# Sequence changes in a minibinder against a CheX-like protein

The target was a chemotaxis phosphatase CheX-like domain-containing protein from Spirochaetota.

Target sequence: MESLQAKNRLAFLNPFIVSAIKVIREMTRVNVVKKAVLLKRGKKSSGGVGIILDLKGDITGKVAYEFSREMTMRLSSMMLRESMIFTSSKDEYKQLLESAILELANIISGNATLYLEQNGFNCDITTPQFYLGKDVDLIPFYLMTIIIEFGTEYGNFTINLSLNNKKYF

Starting minibinder: MSLVAQLRNTFLAVQGYLSENPGDEVEIENFLGSDAGDPDAQREAIRVARANPVAEVVRARIDGDDVRLTVRPRRR

In silico complex, binder last:
């Protein structure tokens, strides 16, 4: 009877799924549907807009968000409009869009840690940062990556999670 | 780690998620490592995966050098 010890090694998935759906709807009014869960070794960047942070504490690993350029523009501009933030400067507007999508990832991940805490896992996050390039190794091939694919009317995005293999695989 | 041990551990992790999400499926791919592209390893991976006791393999495909599995909770 080993079921309790192995019951849900991926207990962090639902906190991130629920948080992504809730936070994006609240901040942008965009409806989000979870489309797929995939497991594979490693993770290379997709060439869209990528944001990475670390999860620390009772659960440790990397969290990477990947949005298409179109999705990034849609979500970030909707966040700015919902917050009544305006500018006529093209350069300032670009910087505001970049800050908005980083803040979105930060709020989703922070909300996920609140659900994890309610489930008995004390975790914290680092400040999200953009990552550069296409086909860059974000997660080494020897670590398993869990990819949660989400759909919206403006396209798909992913949350990519990699944890220490010997604890979860 | 052997292919059998890797698949068993992966299926145990997936079983946990699927038990909380019973209408869902999980795709597993790119797990052969250095054996990717070896037809004997590909066939053995599918055979081992389908024999596992913890999750139902509803699809198994060879996709280039890789094997792609789709799994869901076993039905009663």

All structures and outcomes here were computed rather than measured, and real binding may differ.

## Trial 1: Phenylalanine in place of Leu12

With phenylalanine in place of the binder's Leu12, binding was predicted to stay about the same. Leucine, in the first helix, had rested against target Arg9, whereas the ring found no lasting partner. That contact therefore seemed dispensable. The starting sequence remained the working design.

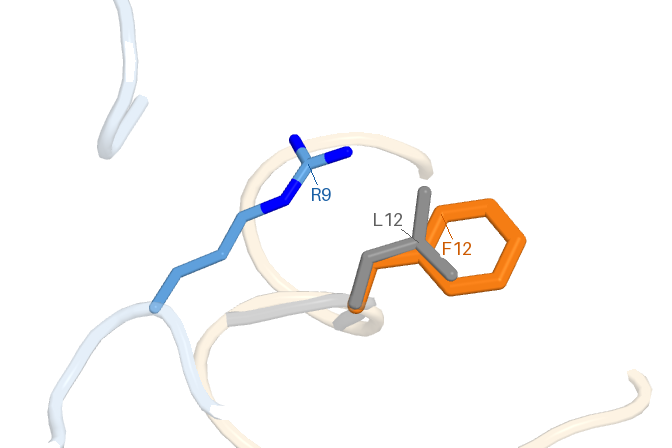
Phenylalanine (orange) in place of binder Leu12 (gray), with target Arg9 (blue). The close-ups each come from a single predicted structure, whose polar contacts are dashed; the discussion ignores those that don't recur across predictions.

## Trial 2: Lysine in place of Glu25

Versus the working design, the variant with lysine in place of Glu25 was modelled as an equally good binder. Either loop residue only grazed target Val37, suggesting that charge mattered little here. Elsewhere, binder Thr10 gained a hydrogen bond to target Tyr168, and binder Asn9 lost contact with target Phe169. The change was not kept.

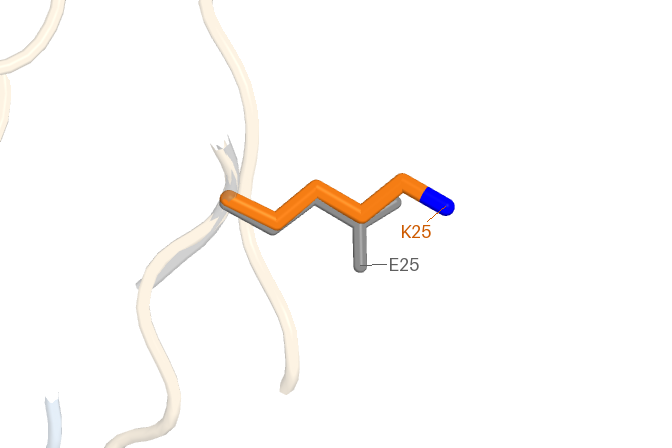
Lysine in place of binder Glu25, with no target residue close enough to draw.

## Trial 3: Glutamine in place of Ala13

This trial examined glutamine in place of Ala13, and predicted binding was greatly diminished. The helix alanine had nestled against target Arg9, Leu10 and Phe169. The variant could not be placed reliably on the target, perhaps because a long polar side chain did not fit where a methyl group had. Alanine stayed.

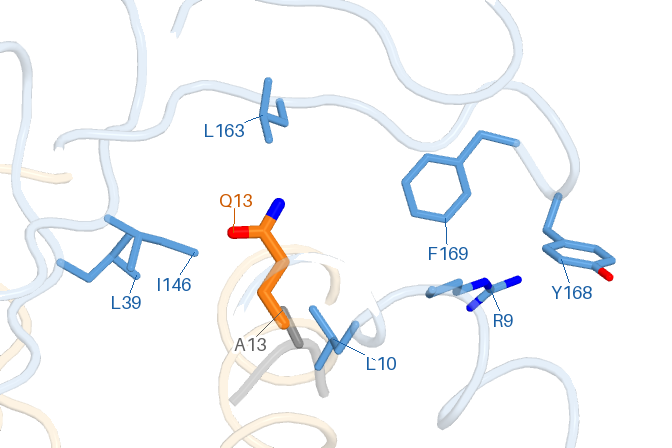
Glutamine in place of binder Ala13, with target residues including Arg9, Leu10 and Phe169.

## Trial 4: Leucine in place of Ala13

With leucine in place of Ala13, computed binding was far weaker than for the working design. Leucine still touched target Arg9 and Leu10 but exchanged Phe169 for Leu39 and Met144. Binder Asn9 also left target Phe169, and the binder's Tyr17 backbone and Glu20 lost their hydrogen bonds to target Asn8. Even nonpolar bulk appeared to displace the helix, and the change was dropped.

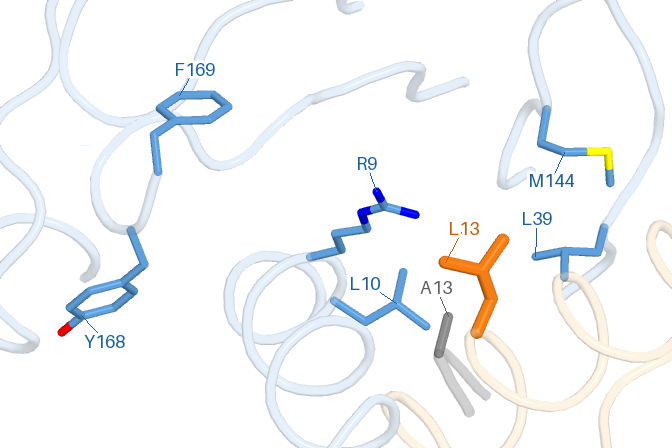
Leucine in place of binder Ala13, with target residues including Arg9, Leu10, Leu39 and Met144.

## Trial 5: Lysine in place of Glu20

Lysine in place of Glu20 was expected to leave the binder holding the target less tightly. The helix glutamate had lain against target Asn8 and hydrogen-bonded to it. Lysine made no stable contact, and the backbone bond from binder Tyr17 to that asparagine also disappeared. The site probably favored a hydrogen-bond acceptor, which lysine's side chain is not. Glutamate was retained.

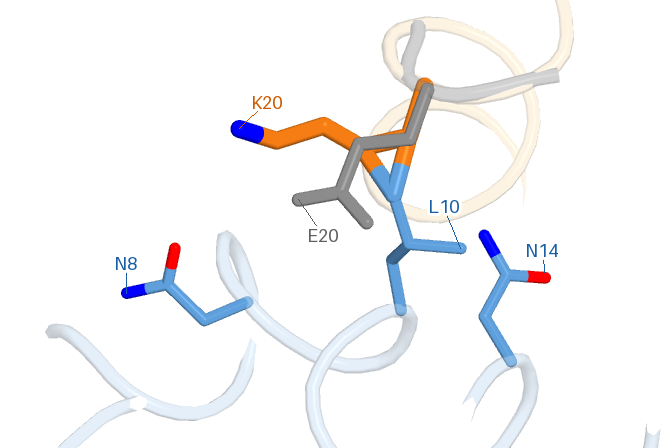
Lysine in place of binder Glu20, with target Asn8, Leu10 and Asn14.

## Trial 6: Aspartate in place of Asn21

The model suggested that aspartate in place of Asn21 severely hindered recognition of the target. This loop asparagine had hydrogen-bonded to target Asn14, and the variant had no dependable bound arrangement. Aspartate is similar in size, so the lost amide donor or the added charge may have been responsible. The change was discarded.

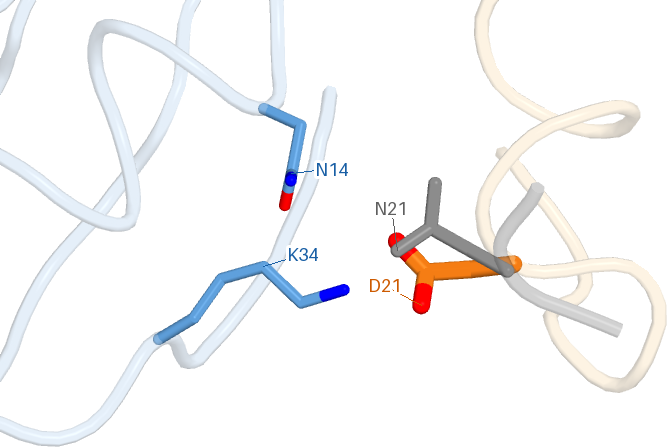
Aspartate in place of binder Asn21, with target Asn14 and Lys34.

## Trial 7: Glutamine in place of Asn21

When glutamine was put in place of Asn21, binding was predicted to weaken sharply. The binder's placement again became uncertain. Glutamine preserves the amide but adds a methylene, so the bond to target Asn14 seemed to depend on reach as well as chemistry. Asparagine stayed.

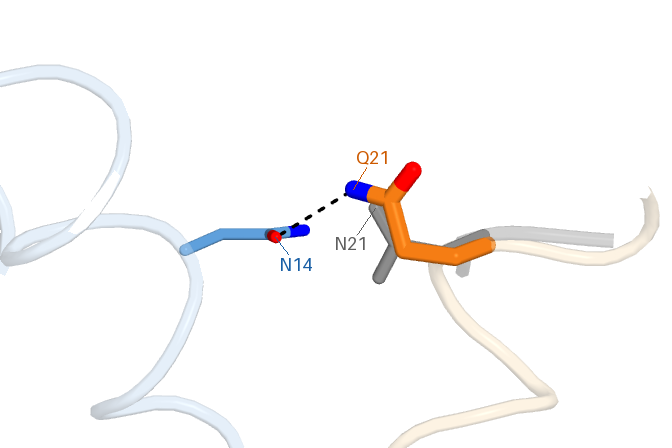
Glutamine in place of binder Asn21, with target Asn14.

## Trial 8: Leucine in place of Glu25

Compared with the working design, the variant with leucine in place of Glu25 was predicted to bind about equally well. Like glutamate and lysine, leucine merely brushed target Val37, presumably burying too little surface to help. Binder Asn9 again lost contact with target Phe169. The change was not adopted.

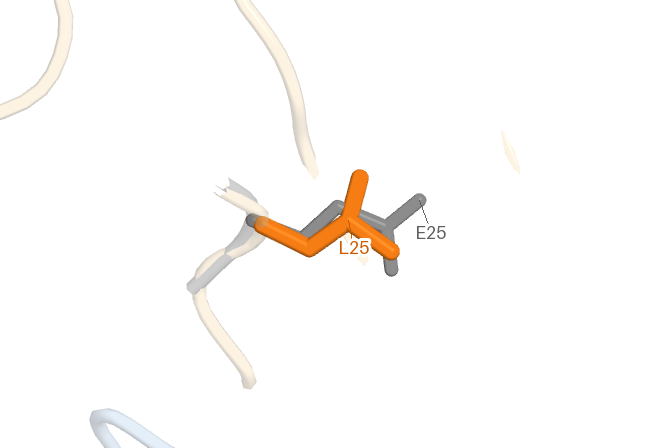
Leucine in place of binder Glu25, with no target residue near enough to show.

## Trial 9: Leucine in place of Ile28

Here leucine in place of Ile28 was examined, and it enhanced computed binding. Isoleucine, in the binder's first strand, had scarcely reached target Leu39, while leucine settled against it. Moving the branch farther from the backbone probably improved the hydrophobic fit. Binder Asn9 also gained a hydrogen bond to target Arg9. This variant became the working design.

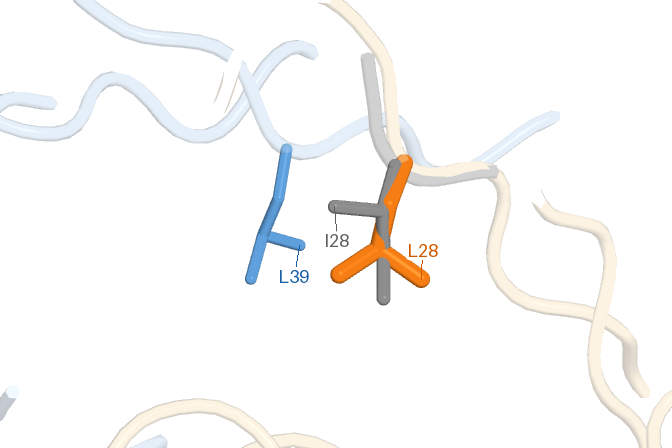
Leucine in place of binder Ile28, with target Leu39.

## Trial 10: Tyrosine in place of Asn30

With tyrosine in place of Asn30, predicted binding was much weaker than for the working design. This loop residue had shared a backbone hydrogen bond with target Arg41, and the variant gave no trustworthy complex. Tyrosine has the same backbone groups, so its ring may have crowded the site or altered the loop's shape. Asparagine was kept.

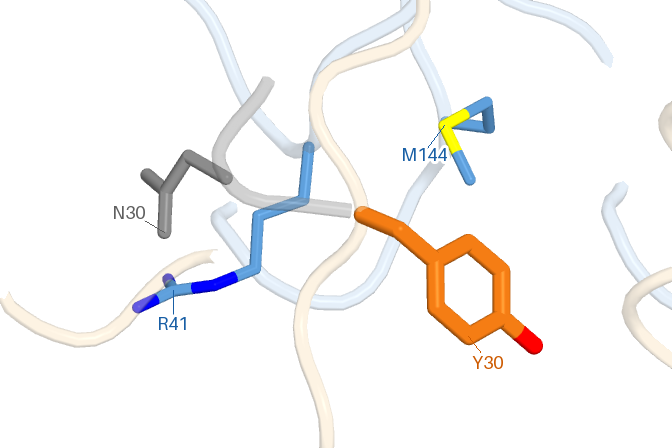
Tyrosine in place of binder Asn30, overlaid on the earlier design's pose, with target Arg41 and Met144.

## Trial 11: Phenylalanine in place of Tyr17

By prediction, phenylalanine in place of Tyr17 left the binder attached far less tightly. The helix tyrosine had lain against target Leu10, Leu13 and Val37. Phenylalanine kept the latter two but traded target Leu10 for Ile17 and Lys34. Binder Glu20 gained a hydrogen bond to target Asn14, while binder Asn9 lost its bond to target Arg9. The hydroxyl may have helped position the ring, although no bonding partner for it was evident. The change was dropped.

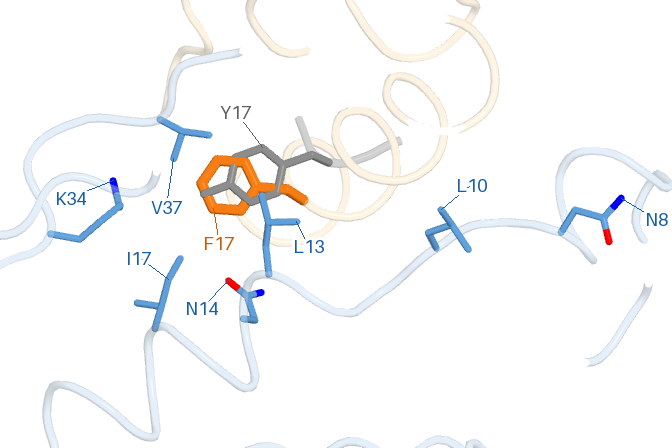
Phenylalanine in place of binder Tyr17, with target residues including Leu10, Leu13, Ile17, Lys34 and Val37.

## Trial 12: Isoleucine in place of Thr10

The model suggested that isoleucine in place of Thr10 enhanced recognition of the target. The helix threonine had lightly touched target Leu39, Met144 and Phe169, and isoleucine only skimmed Leu39 and Phe169. A nonpolar side chain plausibly suited these hydrophobic neighbors, though the contacts alone did not explain the gain. The change was carried forward alongside Leu28.

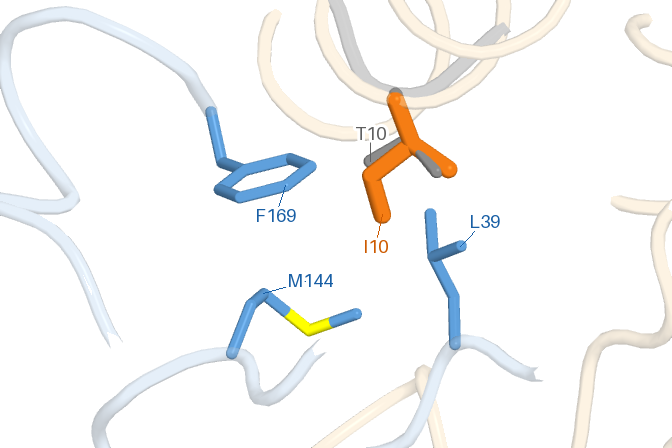
Isoleucine in place of binder Thr10, with target Leu39, Met144 and Phe169.

## Trial 13: Glutamine in place of Glu25

When glutamine was put in place of Glu25, binding was expected to strengthen. Contact with target Val37 remained marginal, but binder Ile10 now rested on target Phe169, which binder Asn9 had left. Removing negative charge seemed an insufficient explanation, since lysine and leucine had brought no gain in the starting design. The benefit may have been indirect. Glutamine joined the working design.

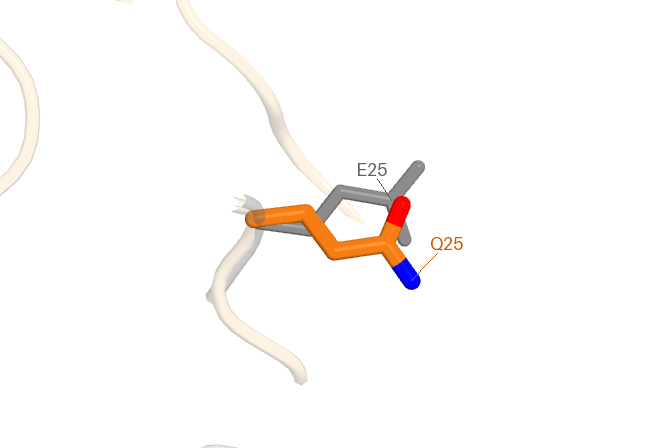
Glutamine in place of binder Glu25, with no target residue within drawing distance.

## Trial 14: Tryptophan in place of Leu12

Versus the working design, the variant with tryptophan in place of Leu12 was modelled as a much weaker binder. Tryptophan preserved the contact with target Arg9. Binder Tyr17 and Val26 gained contacts with target Ile17 and Val37, respectively, but the Tyr17 backbone lost its hydrogen bond to target Asn8. Phenylalanine had been tolerated earlier, so the larger indole may have shifted the helix. Leucine stayed.

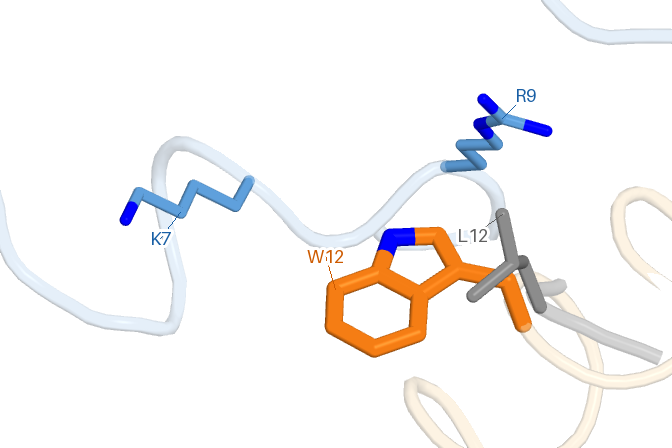
Tryptophan in place of binder Leu12, with target Lys7 and Arg9.

## Trial 15: Methionine in place of Asn21

This trial examined methionine in place of Asn21, which greatly diminished predicted binding. No reliable bound structure emerged. Methionine has no amide to reproduce the hydrogen bond to target Asn14, consistent with a need for both asparagine's length and its chemistry. The change was discarded.

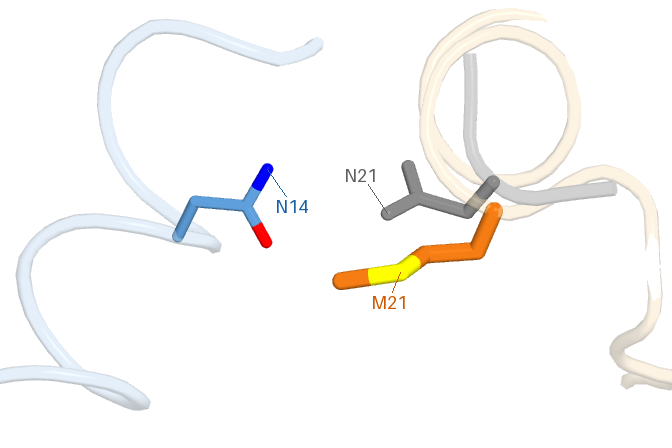
Methionine in place of binder Asn21, with target Asn14.

## Trial 16: Valine in place of Ala13

With valine in place of Ala13, computed binding was far weaker than for the working design. Alanine's close fit against target Arg9, Leu10 and Phe169 gave way to glancing contacts with target Leu10, Phe12, Leu39, Ile146 and Phe169. Binder Ile10 came away from target Phe169, and binder Tyr17 and Glu20 lost their hydrogen bonds to target Asn8. New contacts from binder Glu20 to target Asn14 and binder Val26 to target Val37 did not compensate. Even valine appeared too bulky, and alanine was retained.

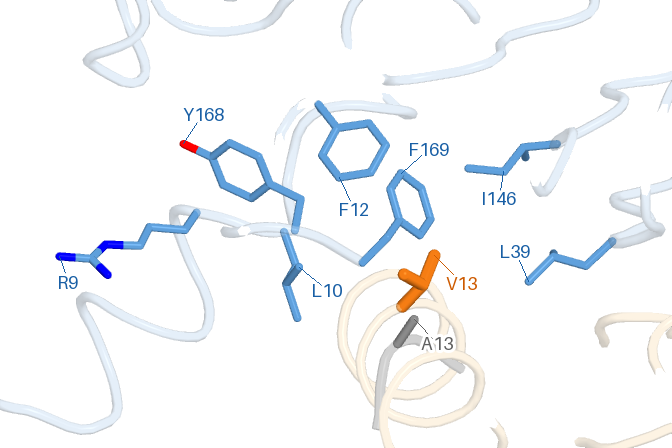
Valine in place of binder Ala13, with target residues including Leu10, Phe12, Leu39, Ile146 and Phe169.

## The final design

The best design came from trial 13 and carried isoleucine in place of Thr10, glutamine in place of Glu25 and leucine in place of Ile28. It was predicted to bind far better than the starting design, with a confidently modelled interface.

Final sequence: MSLVAQLRNIFLAVQGYLSENPGDQVELENFLGSDAGDPDAQREAIRVARANPVAEVVRARIDGDDVRLTVRPRRR

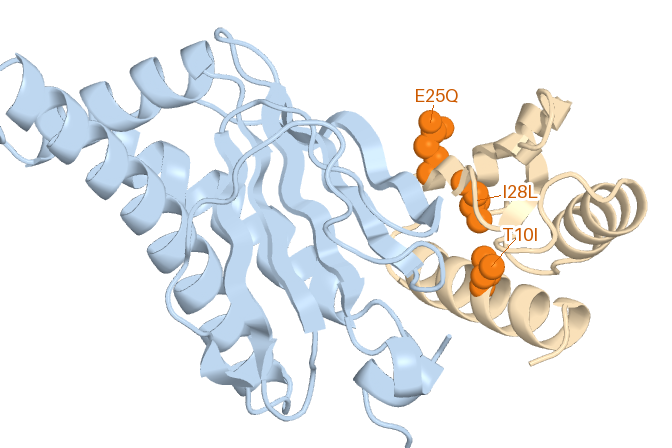
The whole final complex, with the target pale blue, the binder pale orange and side chains that differ from the start as orange spheres.

## What the predictions favored

Along the binder's first helix, the predictions favored a small alanine at position 13 against target Arg9, Leu10 and Phe169, tyrosine at 17 against target Leu10 and Leu13, and glutamate at 20 bonding to target Asn8. Nonpolar isoleucine at 10 suited target Leu39 and Phe169. In the following loop, asparagine at 21, bonded to target Asn14, outperformed every replacement tried. Glutamine at 25 helped for unclear reasons.

Binder residues 27 to 31 made backbone hydrogen bonds with target Val37, Leu39 and Arg41, with leucine preferred at 28 and asparagine at 30. Salt bridges joined binder Asp24 to target Lys34 and binder Glu29 to target Lys40, though neither was tested.

The predictions argued against enlarging binder Ala13, replacing Asn21, removing the Tyr17 hydroxyl, or placing lysine at 20, tryptophan at 12 or tyrosine at 30. Several disfavored variants gained new contacts while losing hydrogen bonds to target Asn8, whereas the favored changes were modest ones at positions that had only lightly touched the target.